Designing a minibinder against a sigma-E family factor

The target is an RNA polymerase sigma-70 factor of the sigma-E family, from Actinomycetes. Its binding site is mostly helical, with a patch of leucine, valine and aromatic side chains bordered by arginines.

Target sequence: MTEFDTFARRELDGLLRYATVLTGDPDLARDLVQDVMVKAFRRWSLVSAADNQRAYVRTMVTRAFLSWRRSWAVRHVVLPFDELPEGPPTGDHAGAIAERDDALQRLRGLPRRQRSVLVLRYFERLTDNEIAEVLGCSPVTVRGYASRALATLRADPHPDFAVTSSIKEHS

Starting binder, 65 residues long: MKEVDKFLDNPPKDFKEKKKQFKKLYKKFKKEIKKGNLSDEEKQILSVFFFLYKVFLLLYDDDDN

The two are predicted to dock like this:
Amino acid sequence: MTEFDTFARRELDGLLRYATVLTGDPDLARDLVQDVMVKAFRRWSLVSAADNQRAYVRTMVTRAFLSWRRSWAVRHVVLPFDELPEGPPTGDHAGAIAERDDALQRLRGLPRRQRSVLVLRYFERLTDNEIAEVLGCSPVTVRGYASRALATLRADPHPDFAVTSSIKEHS
Amino acid sequence: MKEVDKFLDNPPKDFKEKKKQFKKLYKKFKKEIKKGNLSDEEKQILSVFFFLYKVFLLLYDDDDN
Repeated sequence: MTEFDTFARRELDGLLRYATVLTGDPDLARDLVQDVMVKAFRRWSLVSAADNQRAYVRTMVTRAFLSWRRSWAVRHVVLPFDELPEGPPTGDHAGAIAERDDALQRLRGLPRRQRSVLVLRYFERLTDNEIAEVLGCSPVTVRGYASRALATLRADPHPDFAVTSSIKEHS
Repeated sequence: MKEVDKFLDNPPKDFKEKKKQFKKLYKKFKKEIKKGNLSDEEKQILSVFFFLYKVFLLLYDDDDN
């Protein structure tokens, strides 16, 4: 079993969750991850040399998402290992799935660049300067995307996210 | 509430510090909600923060990082 195979088996579930959060679409997420894992395999010397292999590959997913055109079909490539996870856990946890769907739906309501900035800024190891490099824009523009994303979320707060289990538990 | 605004506008660059601040602020404002007397604006800001924390848990709660 290659070093890449070990990495892919370790990281694939987390990468699929990341891509699902980013795209809001499990099918698109699976397609993006397949494309990125093919590239990571072909460029393993670069990926393996990175200070943070997980962050490197997640950045590859983000760039692929931002370059993804809605009209282009999924590329299916067989990786060196014979199986991929089905995708994020679904169907078995109806209550948890419903809450996940609401959060993912709110994220899908944001334009792709705003959503990508939000995800990278708050949930990855990137500064606004590094995000700017990923997106091919200025750090001022990155801060603008973040500000607009937060304003959109504040202007239309979903009732379910205004009420957590801690809020509901007390009179 | 200034702490939540500061975090939203300029989160820490280091991931471990970012994770620490997410958890600290969540615990603090979970208590503040119990006390009540939050303005509508404060509730909106916390709603955004709790949403971000929920997404953070989706990404990382299954892992030890």

Every structure and binding effect described here comes from computation rather than experiment. Each step makes one or more swaps in the running best binder, and these are kept only if computed binding goes up.

Step 1 tries Phe22Arg + Asp63His, and computed binding goes down. In the starting binder, Phe22 rests against target Phe123, while Asp63 forms a salt bridge with target Arg54. The variant cannot be placed reliably on the target. Losing either the aromatic contact or the charge pair could be responsible.

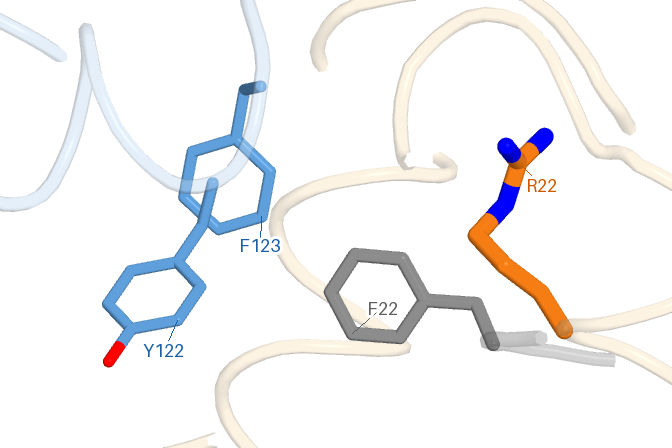
Phe22Arg, with the variant laid onto the earlier pose, showing the old side chain in gray, the new one in orange, and target Tyr122 and Phe123 in blue. Only one of the repeated predictions is pictured each time, with dashes for its possible hydrogen bonds; the discussion ignores those that don't recur across predictions.

Step 2, Ile45Val, leaves computed binding about the same. Both side chains only graze target Arg154, so the missing methyl group probably contributes little.

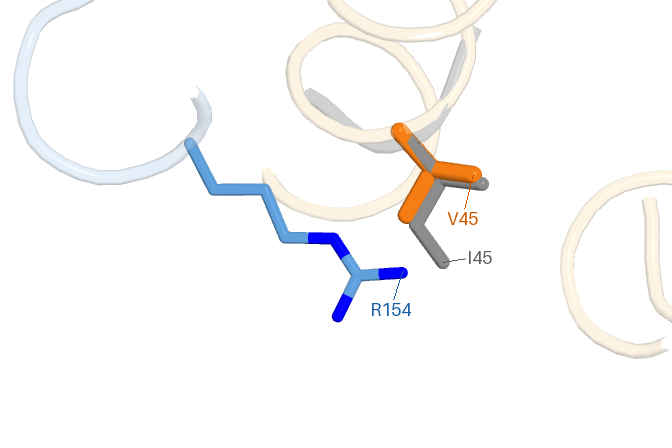
Ile45Val beside target Arg154.

With Lys18Asn in step 3, computed binding goes up sharply. The lysine, in the binder's second helix, lies against target Tyr122 and hydrogen bonds to the backbone of target Arg121 and Glu124. The asparagine sits against target Arg125 instead. Binder Lys13 gains backbone hydrogen bonds with that arginine and binder Gln44 meets target Arg154, although binder Leu8 and Asp9 lose their bonds to target Arg121. A short, neutral side chain may suit this arginine-rich edge better than another positive charge. This variant becomes the running best.

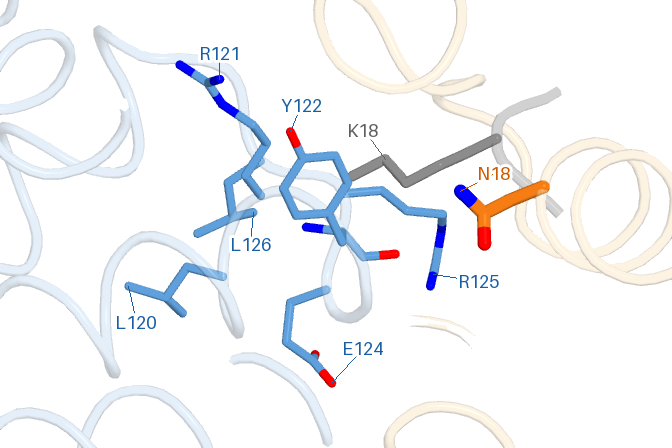
Lys18Asn among target Arg121, Tyr122, Glu124 and Arg125.

Step 4 makes the swap Phe56Glu, and computed binding goes down steeply. The phenylalanine, in the binder's third helix, leans on target Phe123. Glutamate still reaches that ring and adds a salt bridge to target Arg125, but binder Lys13 loses its hydrogen bonds with the same arginine. The new charge pair apparently cannot repay the loss of those bonds and of an aromatic partner for the target's ring.

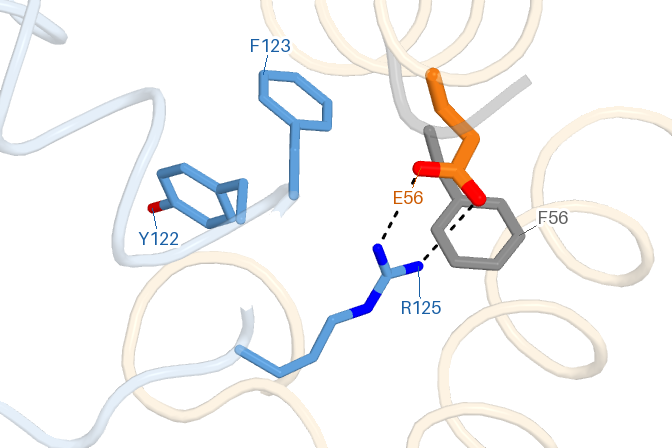
Phe56Glu with target Tyr122, Phe123 and Arg125.

Leu8Thr + Tyr26Thr, in step 5, sends computed binding far down. Leu8, in the binder's first helix, holds target Tyr122 through packing and a backbone hydrogen bond. Threonine bonds to target Arg125 instead, the binder shifts, and its Phe15 loses contact with that arginine. Binder position 26 has no lasting target contact in either form, but it might support the fold, so neither swap can be blamed alone.

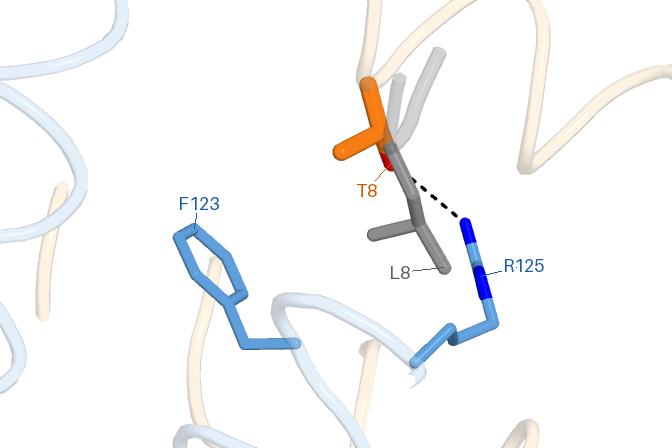
Leu8Thr near target Phe123 and Arg125, with the old binder laid onto the new pose.

Step 6 is Asp14Glu, and computed binding holds level. Either acidic residue in this binder loop just brushes target Arg125. Contacts appear elsewhere with target His158 and Phe161, but bring no clear benefit.

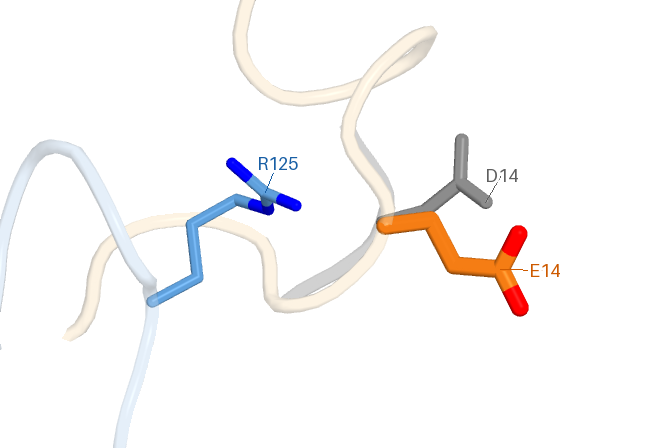
Asp14Glu beside target Arg125.

After Phe15Trp + Val55Met in step 7, computed binding goes down by a wide margin. Binder Phe15 lies along target Arg125, and binder Val55 fits among target Val21, Leu107 and Phe123. Both replacements are larger, so crowding is plausible, but the variant yields no dependable pose in which to check this.

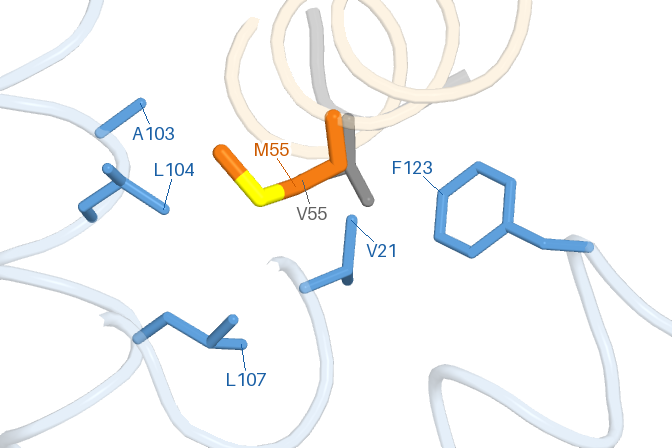
Val55Met among target Val21, Ala103, Leu104, Leu107 and Phe123.

Step 8 introduces Lys13Ile, and computed binding goes down. This loop lysine makes backbone hydrogen bonds with target Arg125 and a salt bridge with target Glu130. Isoleucine keeps none of these and only skims target Tyr122. The binder moves, pulling its Leu8 and Pro11 off that tyrosine. A new salt bridge from binder Asp14 to target Arg125 seems too little to compensate.

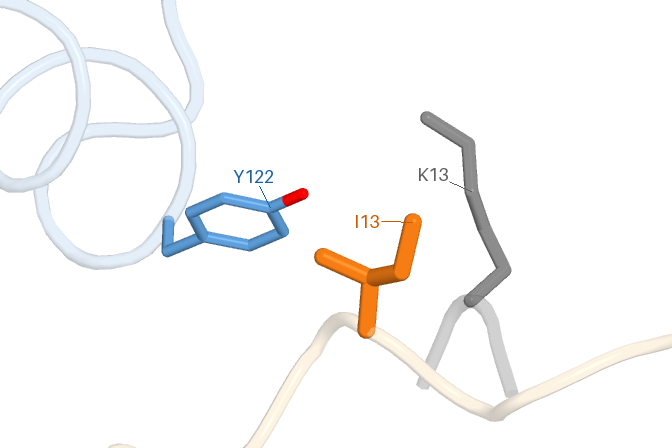
Lys13Ile near target Tyr122, with the old binder laid onto the new pose.

In step 9, Lys13Ile + Ile33Tyr takes computed binding down heavily. Here binder Ile13 touches target Arg125 and keeps a backbone hydrogen bond to it, but again cannot pair with target Glu130. Binder Tyr33 reaches target Phe161, where the isoleucine has no consistent contact. The larger drop than in step 8 suggests that the tyrosine adds a cost, though the contacts do not show why.

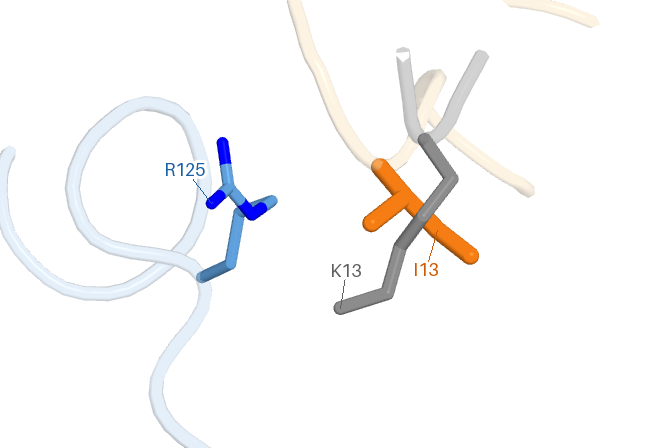
Lys13Ile near target Arg125, with the old binder laid onto the new pose.

Step 10 tests Ser47Trp + Phe56Ile, and computed binding goes down a long way. In the running best, Ser47 hydrogen bonds to the backbone of target His158, and Phe56 meets target Phe123. The variant's placement is uncertain. Either the bulk of tryptophan or the loss of the phenylalanine ring might spoil the fit of the third helix.

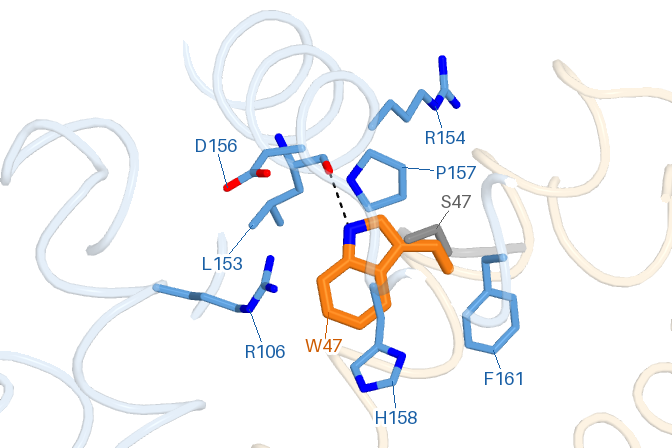
Ser47Trp with target Arg106, Leu153, Arg154, His158 and Phe161.

Step 11 tests Phe51Leu + Leu58Met, and computed binding goes up substantially. Both positions lie in the binder's third helix. Leu51 keeps the phenylalanine's contacts with target Ala103, Arg106 and Leu107 while giving up Leu153. Binder Met58 stays against target Arg100, trades target Val21 for Leu104, and adds a backbone hydrogen bond to target Arg17.

Elsewhere, binder Phe7 meets target Tyr122, binder Phe22 leaves target Phe123, and binder Lys13 settles against target Arg125 and Thr127 while losing its salt bridge. A smaller side chain and a more flexible one may let the helix seat better, though their separate effects are unknown. Both swaps join Lys18Asn in the running best.

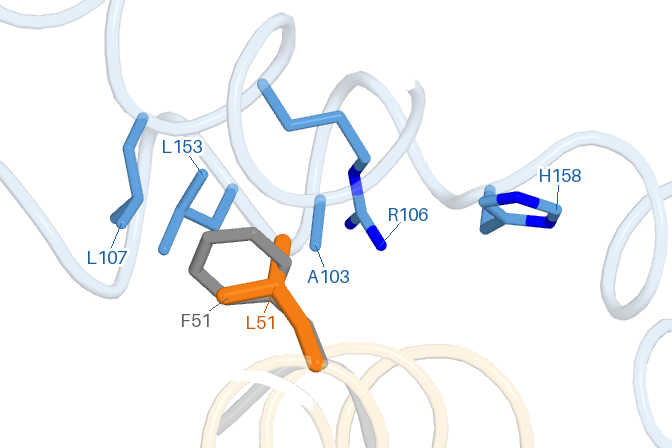
Phe51Leu among target Ala103, Arg106, Leu107 and Leu153.

With Asp14Leu + Asn65Leu in step 12, computed binding goes down. Before and after, binder position 14 hardly reaches target Arg125, and position 65 has no stable partner. The effect may be indirect, since binder Lys13 loses its packing against target Arg125 and binder Asp62 loses its salt bridge with target Arg17.

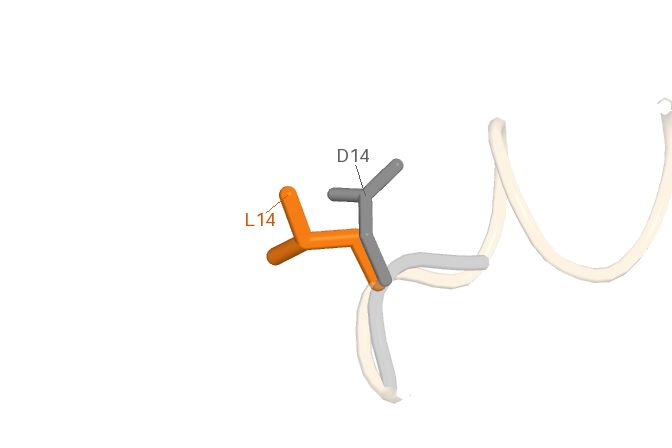
Asp14Leu, with no target residue close enough to be drawn.

Ile33Val + Lys34Arg, in step 13, makes little difference to computed binding. Valine touches target Phe161, as isoleucine now does in the running best, and neither basic residue at binder position 34 engages the target steadily. Both swaps preserve the local chemistry.

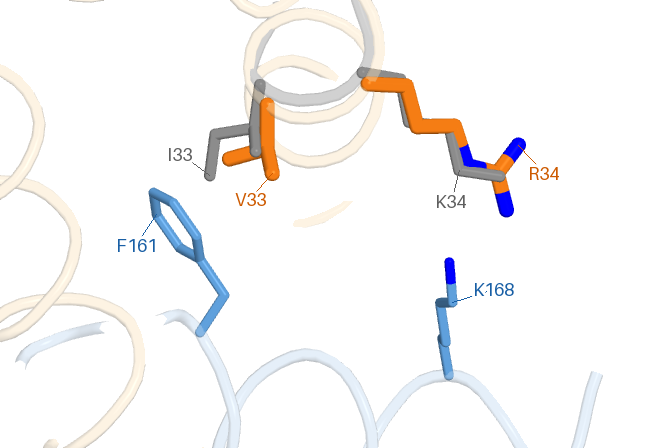
Ile33Val + Lys34Arg with target Phe161 and Lys168.

Step 14 tries Asp9Ala, and computed binding is essentially unchanged. Either residue in the first helix makes only glancing contact with target Arg121, which suggests that this charge is dispensable.

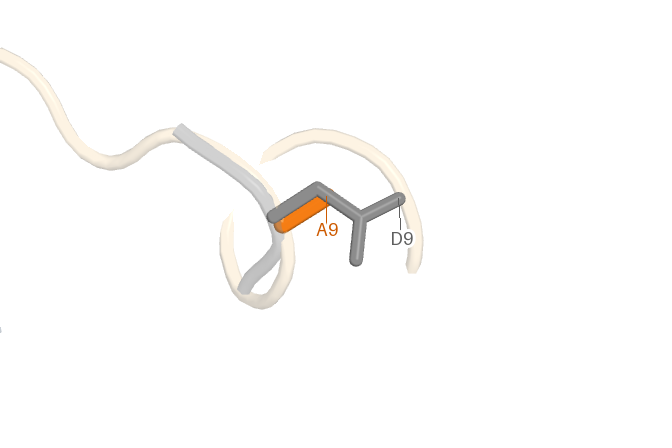
Asp9Ala, with no target residue near enough to be shown.

After Lys43Leu in step 15, computed binding stays about where it is. The lysine scarcely meets target Phe161, whereas leucine rests on target Thr164. Binder Ser47 also loses a hydrogen bond to target Arg106, so the gain and loss may cancel.

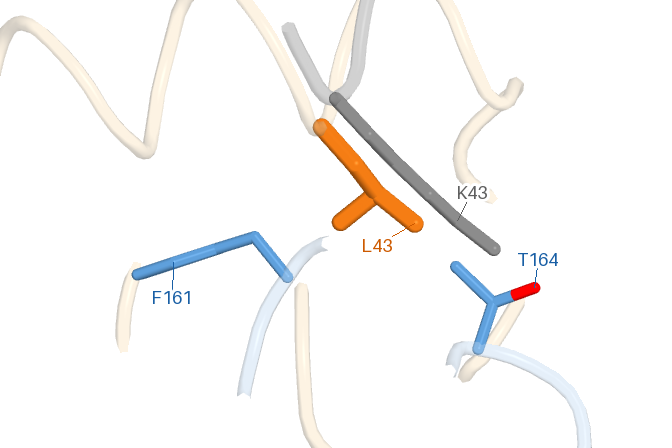
Lys43Leu beside target Phe161 and Thr164.

Step 16, Leu46Lys, brings computed binding down. Both residues in the third helix merely brush target Phe161, so the local contact does not explain the result. As in step 12, binder Lys13 loses packing against target Arg125 and binder Asp62 loses its bridge to target Arg17.

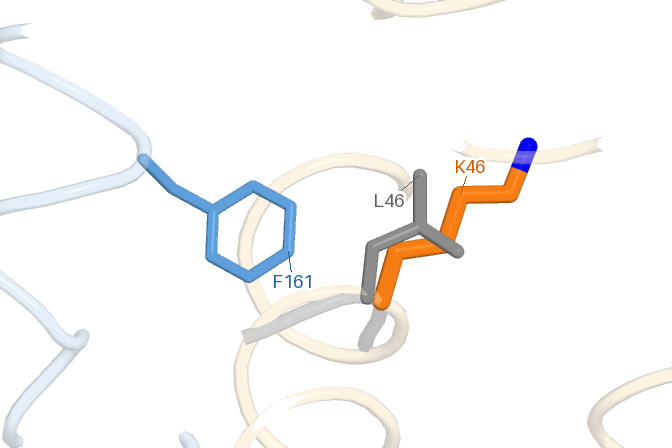
Leu46Lys beside target Phe161.

Step 17 makes the swap Asp14Tyr, and computed binding goes down sharply. Tyrosine, like aspartate, only grazes target Arg125, but binder Lys13 and Asn18 both stop packing against that arginine. Glutamate is tolerated here, while tyrosine and the pair containing leucine fare worse, so an acidic residue may help hold the loop in place.

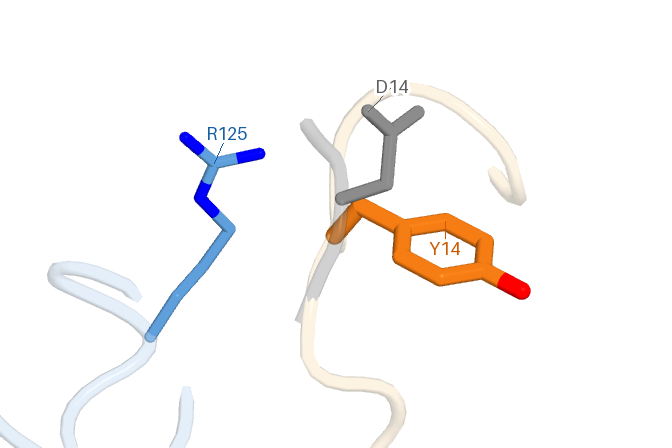
Asp14Tyr beside target Arg125.

The best design overall comes from step 11 and carries Lys18Asn + Phe51Leu + Leu58Met. Its computed binding is far above that of the starting binder, and its interface is predicted with confidence.

Final sequence: MKEVDKFLDNPPKDFKENKKQFKKLYKKFKKEIKKGNLSDEEKQILSVFFLLYKVFLMLYDDDDN

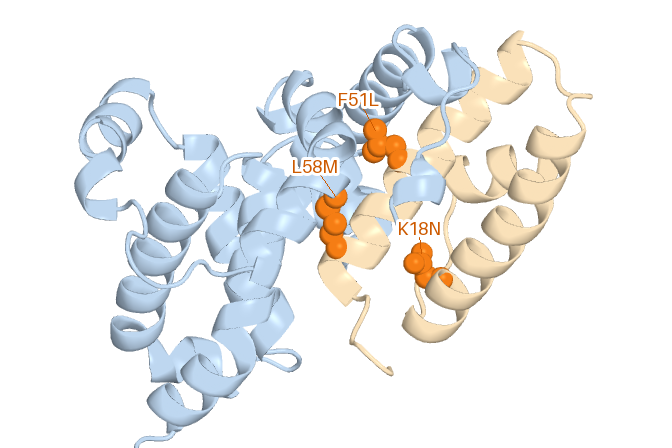
The final complex, with the target in pale blue, the binder in pale orange, and side chains that differ from the start as orange spheres.

The predictions favor a binder whose third helix lays a nonpolar face across target Val21, Leu104, Leu107, Tyr122, Phe123 and Leu153. Binder Val48, Leu51, Leu52, Val55, Met58 and Leu59 supply aliphatic side chains, and Phe56 supplies a ring against target Phe123. Polar contacts border this face: binder Ser47 hydrogen bonds to target Arg106, binder Tyr60 to target Arg58 and Glu124, and binder Asp62 and Asp63 pair with target Arg17 and Arg54. Around target Tyr122 and Arg125, the predictions favor a binder with leucine at position 8, lysine at 13, an acidic residue at 14 and a short, neutral asparagine at 18.

They disfavor glutamate at binder position 56, isoleucine at 13, tyrosine at 14 and lysine at 46. Extra bulk at 15, 33, 47 or 55 also looks risky, though that evidence, like the case for Leu8, comes from paired swaps. Binder positions 9, 34, 43 and 45 tolerate the swaps tried, with no predicted gain.